Side-chain substitutions in a minibinder against 4-hydroxyphenylacetate 3-monooxygenase reductase

The target is the reductase component of 4-hydroxyphenylacetate 3-monooxygenase from Pseudomonadota, or possibly one domain of it.

Target sequence: MEASAYKQLMKHHAGAPVVIATGRPGERTGLTATAFCSLLDSPPTVLICVNRGASAHPVIERTRAFSVNLLRDGQADIAARFAGMTGLKGEQRFEGGDWTVQQTGAPVMADALASLDCELLQAHDHGTHSVFIGLVREVHSDGGADPLIYFRGSFSALRERAPAACAA

Its binding site consists mostly of loops and strands, and faces a helical minibinder of 73 residues.

Starting binder sequence: QSLHEEVERFRLSFALHGGNKSDAAEFLDYVIERSNPKLRKQVRALKKKLEKAKDNDEIMDVLNELSKVVKAN

This is the structural model for those sequences.
Amino acid sequence: MEASAYKQLMKHHAGAPVVIATGRPGERTGLTATAFCSLLDSPPTVLICVNRGASAHPVIERTRAFSVNLLRDGQADIAARFAGMTGLKGEQRFEGGDWTVQQTGAPVMADALASLDCELLQAHDHGTHSVFIGLVREVHSDGGADPLIYFRGSFSALRERAPAACAA
Amino acid sequence: QSLHEEVERFRLSFALHGGNKSDAAEFLDYVIERSNPKLRKQVRALKKKLEKAKDNDEIMDVLNELSKVVKAN
């Protein structure tokens, strides 16, 4: 399969961007990603896929910790910042934000839609990326907001389908 | 779709899903083909910068600059 054809196909795969954050004060870094999923309920376990060239990769391995911060519809600017689109790097990405620390030492976004504070269990290298499997040590959610969506190359908003009874 | 909008979609896609120098270089060639002479000269200079990029952060710096020069034109 040609790489451009694969990339065109994958534009149809809608995602919910997360900010992955790691590191201790003075060495904090992170990235915006869509490659996140729940792996197990019991024990609560997630996985993320991180480019081995990302600054977060060696920091996650060294600290054995990362957070996953599910973003709200209104947080596209934060998503762009952690994606490297504003030119801010490392600690600069955290400036002006409301970050706290829970169980693992990873920075956790206090105003995220939801957050997971994770301990790194395993790392598996595959090509340009590693799969990091994390044990969820603490969670936080700020219900009531819609998630930020990524679809076909753009940030987008969730649109809830009307119930059939309401559509009548 | 304007060239600026295509650059923004590529930038965001590259930021979220990653890629390598080859992917970015192909996109810069795409922009060059669709650029006036002044912009083309600027994008060719960015392509030379891209060849020297050491990691994804430096590739993103090039793509961020691409966004600025395309927007200005």

On the target, M85, Y150 and F155 offer nonpolar surface, with T32 and A83 nearby. The stretch from C49 to A54 carries hydrogen-bonding groups, while K7, K89 and R93 bring positive charge.

In helix 1 of the starting binder, L12, A15, L16 and H17 lie against the target, and R9 and R11 form hydrogen bonds to it. Helix 2 supplies a salt bridge through D23, and helix 4 meets the target loop containing G84, M85 and K89. All structures here are predicted, and each verdict on binding is computed from them rather than measured.

1. Following A15Y, the complex is predicted to be about as stable as the starting one. In binder helix 1, the alanine rests against target A83. Tyrosine keeps that contact, reaches target T32 and hydrogen-bonds to the backbone of T32 and F82. Elsewhere, binder H17 gains a hydrogen bond to target Y150, while binder D57 leaves target K89. The added contacts bring no clear benefit, so alanine stays.

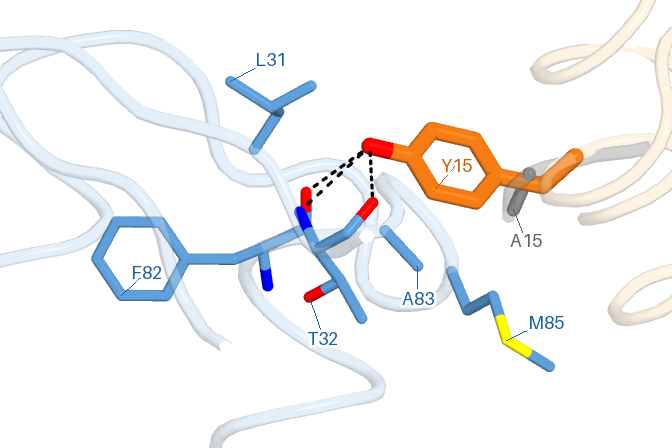
Binder substitution A15Y near target T32, F82 and A83, with the old side chain gray, the new one orange and target residues blue. In every panel, a dashed line is a polar contact in that particular model; some don't hold up in repeat predictions, and the text doesn't count them.

2. S13L is predicted to be binding-neutral. This helix 1 serine only grazes target Y150, and leucine does no more, while binder D57 again loses touch with target K89. A larger nonpolar group generally helps when it buries surface, and it seems to find little to bury here. Serine is retained.

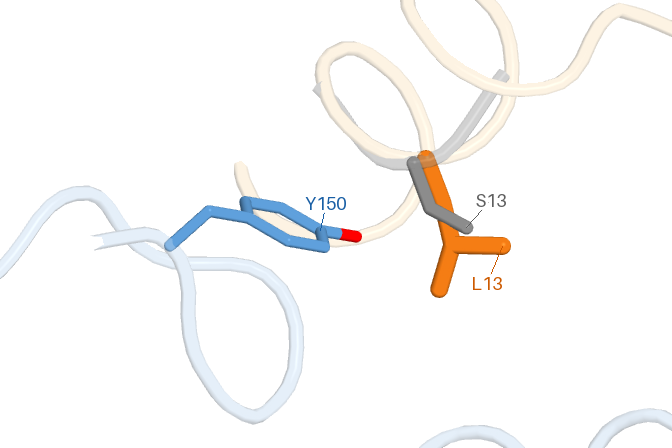
Binder substitution S13L beside target Y150.

3. The next candidate carries L12Q and is expected to bind about as tightly as the best design so far. From helix 1, the leucine nestles among target M85, Y150, S154 and F155, whereas glutamine keeps only M85. Binder R11 also stops packing against target M85, and binder M60 picks up target G84. The contacts do not explain why giving up so much packing costs so little. Leucine stays.

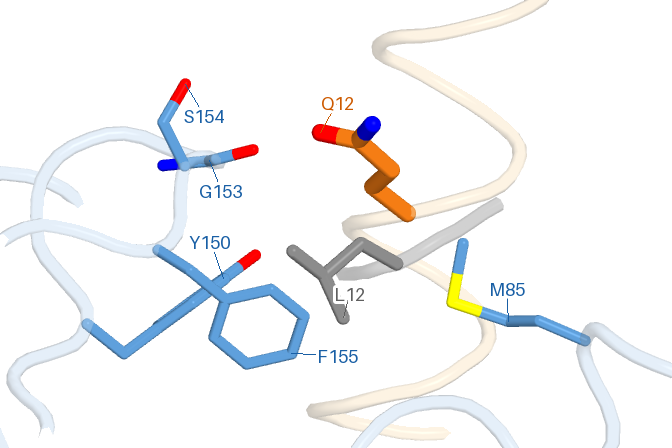
Binder substitution L12Q among target M85, Y150, S154 and F155.

4. If D57F is made, predicted binding is comparable. The aspartate in helix 4 lies against target K89, but phenylalanine settles on target G53 and A54 instead, and the salt bridge from binder D61 to target K89 disappears. New packing may roughly offset the lost charge pairing. The substitution is not kept.

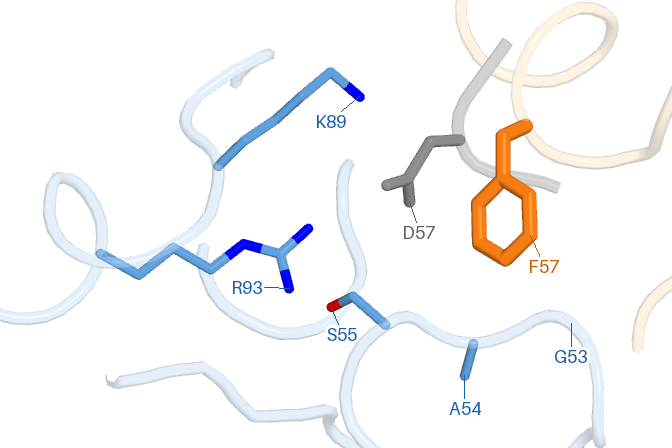
Binder substitution D57F with target G53, A54, K89 and R93.

5. Following L16H, the modelled complex is less stable. The helix 1 leucine contacts target T32 and Y150, and histidine keeps both and adds F155, so no missing contact accounts for the decline. One plausible reason is that the polar ring gives up water without finding hydrogen-bond partners among these aromatic neighbours. Leucine remains.

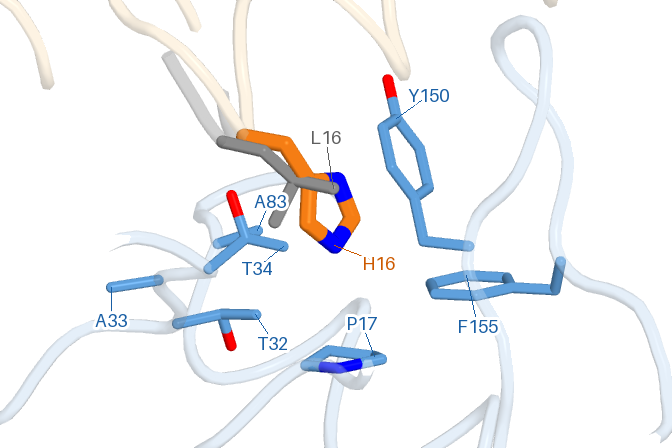
Binder substitution L16H near target T32, Y150 and F155.

6. S13Q leaves computed binding essentially unchanged. The longer side chain extends from helix 1 toward target K7 and K11 as well as Y150, but only brushes each. Like leucine at this position, glutamine forms no firm contact, and it is set aside.

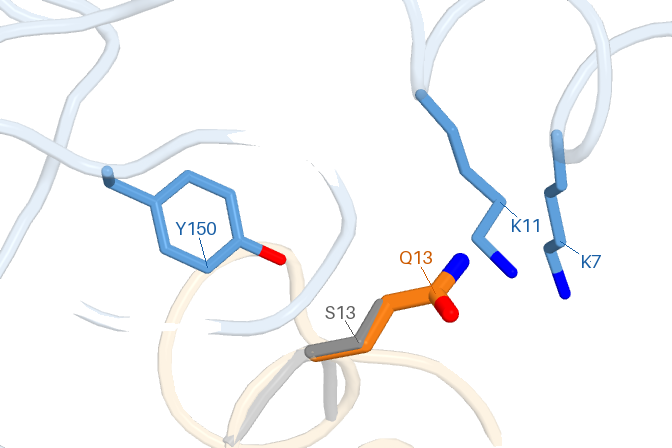
Binder substitution S13Q with target K7, K11 and Y150.

7. Here R11W is evaluated, and it gives a looser predicted binder than the best design so far. The helix 1 arginine both leans on target M85 and hydrogen-bonds to its backbone, whereas tryptophan preserves only the packing. In helix 4, binder N64 loses its hold on target G84 and M85, and binder D57 leaves target K89. The rigid ring may be unable to reach the backbone as arginine does, and may unsettle the fit along this loop. Arginine stays.

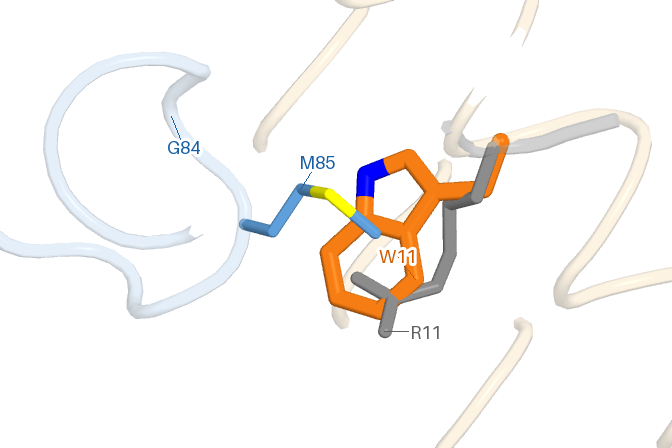
Binder substitution R11W beside target G84 and M85.

8. If L16I is made, binding is expected to be similar. Isoleucine in this helix 1 position holds on to target Y150 but gives up T32. Since histidine touches more and fares worse, nonpolar character appears to matter more here than exact shape. The starting sequence is still the best design so far.

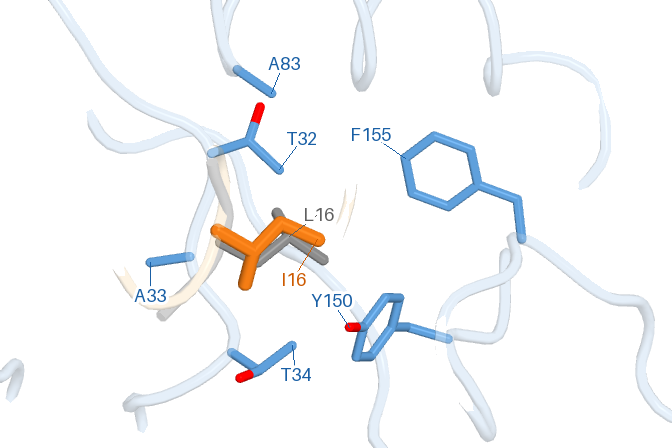
Binder substitution L16I near target T32, Y150 and F155.

9. Following N56Q, the complex is predicted to be more stable. The asparagine in helix 4 scarcely reaches target N51. Glutamine sits against target N51, G53 and A54, and its own backbone hydrogen-bonds to that of G53. Binder H17 also gains a backbone hydrogen bond with target H129. The side-chain amide is the same, so the benefit probably comes from the reach of an extra methylene group. N56Q is carried forward.

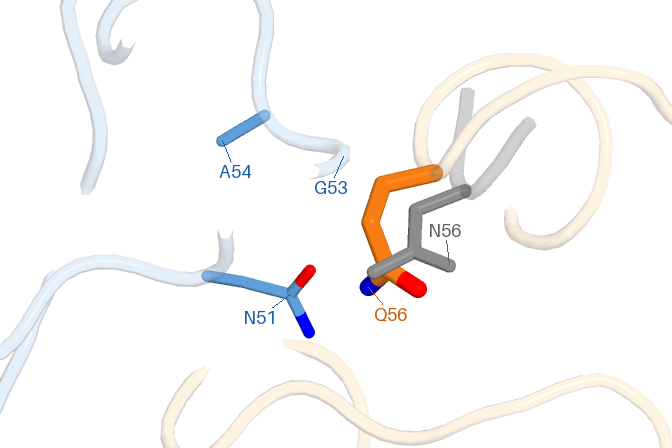
Binder substitution N56Q with target N51, G53 and A54.

10. R11W, now made alongside Q56, is a large loss for predicted binding. Tryptophan again touches target M85 without the hydrogen bond to its backbone. This time binder H17 loses its bond to target H129, and binder Q56 stops packing against target N51 and G53. The side effects differ between the two backgrounds, which points to the missing bond or the ring's bulk as the common cause. Arginine is kept.

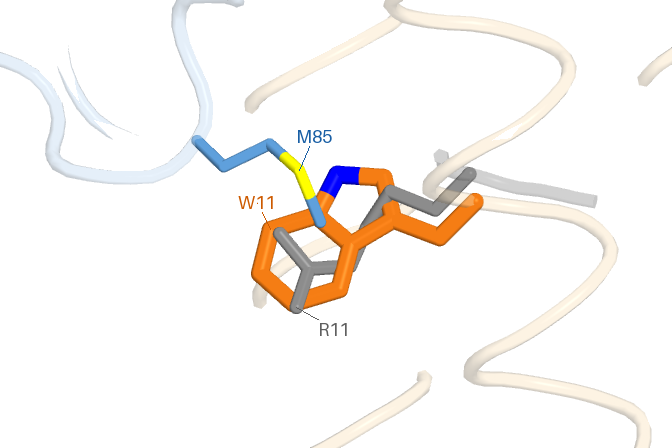
Binder substitution R11W beside target M85.

11. The candidate with L12D is modelled as a far looser binder than the best design so far. Aspartate keeps target M85 but loses Y150, S154 and F155. Along helix 1, binder R9 and R11 lose their hydrogen bonds to target S154 and M85, respectively, and binder H17 leaves target Y150, although binder A15 gains target M85. Glutamine sheds the same direct contacts at little cost, so the likelier problem is a negative charge on a nonpolar patch, together with the disturbance around it. Leucine stays.

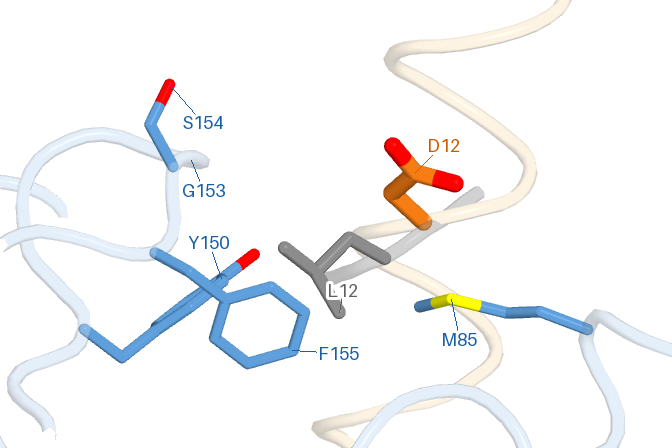
Binder substitution L12D among target M85, Y150, S154 and F155.

12. If D55Y is made, computed binding is much the same. This binder loop position only skims target G53, whether it holds a small acid or a large aromatic ring. It appears too peripheral for the difference to matter, and aspartate is retained.

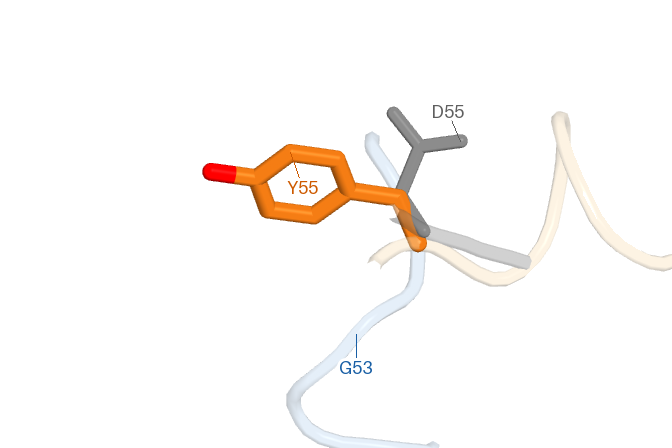
Binder substitution D55Y near target G53.

13. Following D23Y, the predicted complex is less stable. The helix 2 aspartate forms a salt bridge with target K7, while tyrosine merely rests against that lysine. Binder A15 gains target M85, but binder H17 loses its bond to target H129, and binder Q56 its packing against target N51 and G53. Contact with an uncharged ring seems a poor replacement for the charge pair, and aspartate stays.

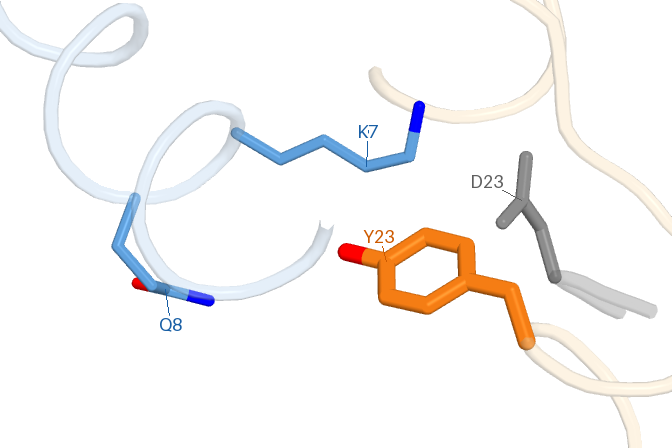
Binder substitution D23Y with target K7 and Q8.

14. H17G is neutral for predicted binding. The helix 1 histidine touches target Y150 and makes a backbone hydrogen bond with target H129, whereas glycine has no lasting contact. Binder Q56 again loses its packing against target N51 and G53. The same H129 and Q56 losses accompany D23Y and the second R11W candidate, so they are unlikely to explain those declines alone. Histidine remains.

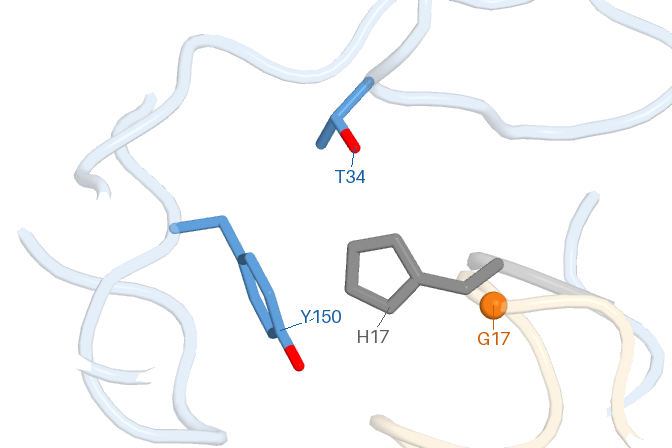
Binder substitution H17G near target T34 and Y150.

15. With R9M under evaluation, the binder is expected to be about as tight as the best design so far. In this background, the helix 1 arginine lies against target G153 and hydrogen-bonds to S154. Methionine keeps only the packing, which suggests that this hydrogen bond adds little, perhaps because water can replace it. The substitution is not adopted.

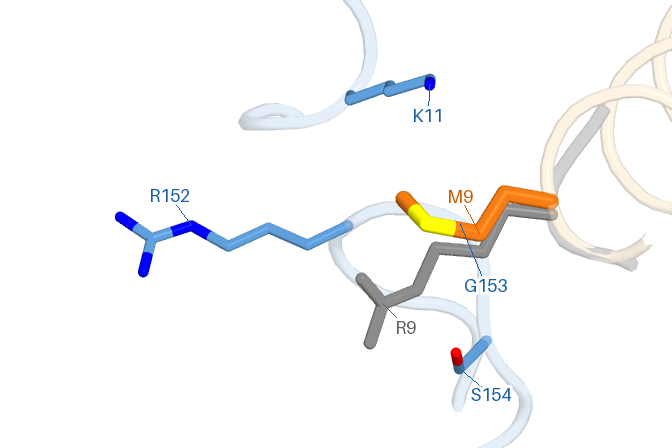
Binder substitution R9M with target R152, G153 and S154.

16. If N20G is made, binding is predicted to be better. Neither residue at this binder loop position makes a persistent contact with the target, so the contacts offer no explanation. Glycine permits unusual backbone angles and may let the loop settle more comfortably. N20G is carried forward with N56Q.

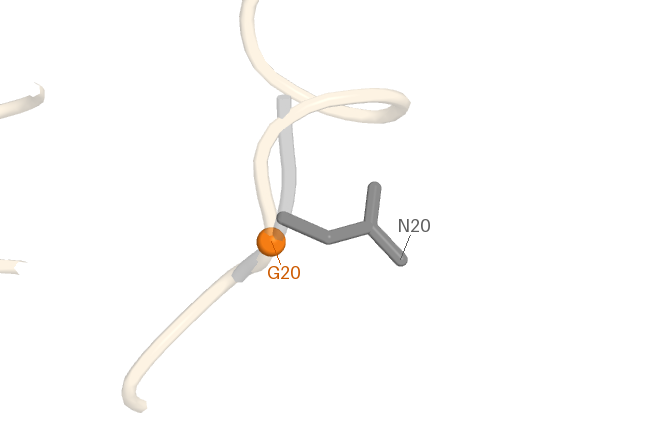
Binder substitution N20G, with no target residue close enough to be drawn.

17. Following G18Q, the modelled complex is more stable. Glycine in this binder loop offers only a backbone hydrogen bond with target N51. Glutamine keeps it, fits against target L31, V50, N51 and H129, and hydrogen-bonds to the backbone of C49 and N51. It also makes a backbone hydrogen bond with target H129, as binder H17 loses its own. In helix 1, binder S13 gains a hydrogen bond to target Y150, and binder L16 reaches target T34. Glutamine probably suits these strands because it fills space while its amide pairs with their backbone. G18Q is kept.

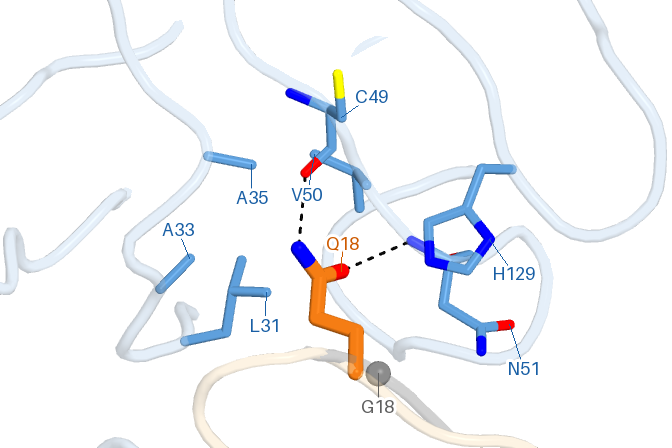
Binder substitution G18Q among target L31, C49, V50, N51 and H129.

The best design overall is G18Q+N20G+N56Q. It is predicted to bind far better than the starting design, and its interface is modelled with confidence.

Final binder sequence: QSLHEEVERFRLSFALHQGGKSDAAEFLDYVIERSNPKLRKQVRALKKKLEKAKDQDEIMDVLNELSKVVKAN

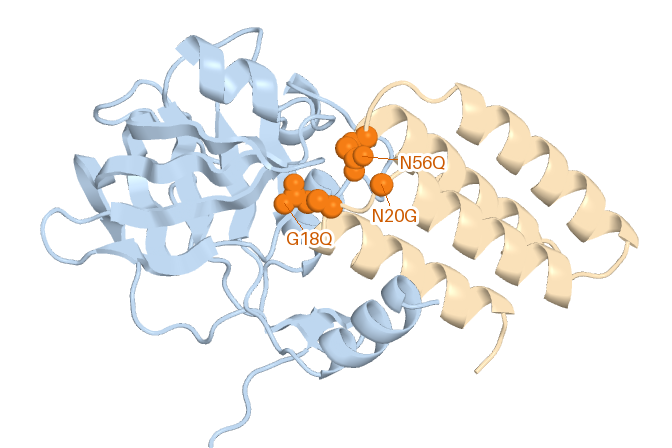
The whole final complex, with the target pale blue, the binder pale orange and the side chains that differ from the start as orange spheres.

For this target, the predictions favor glutamine at binder positions 18 and 56, where packing and hydrogen bonds engage the region around target N51, along with glycine at loop position 20. They also favor keeping arginine at binder position 11 for the backbone of target M85, an aliphatic side chain at 16 against target Y150, and an acid at 23 opposite target K7. Binder position 12 appears to need an uncharged residue, with leucine making fuller contact than glutamine. Binder M60, D61 and N64 line the target loop from G84 to K89, though their preferences are untested.

The substitutions tried at binder positions 9, 13, 15, 17, 55 and 57 make little difference to predicted binding, even when they add contacts. The ones the predictions argue against are tryptophan at 11, aspartate at 12, histidine at 16 and tyrosine at 23.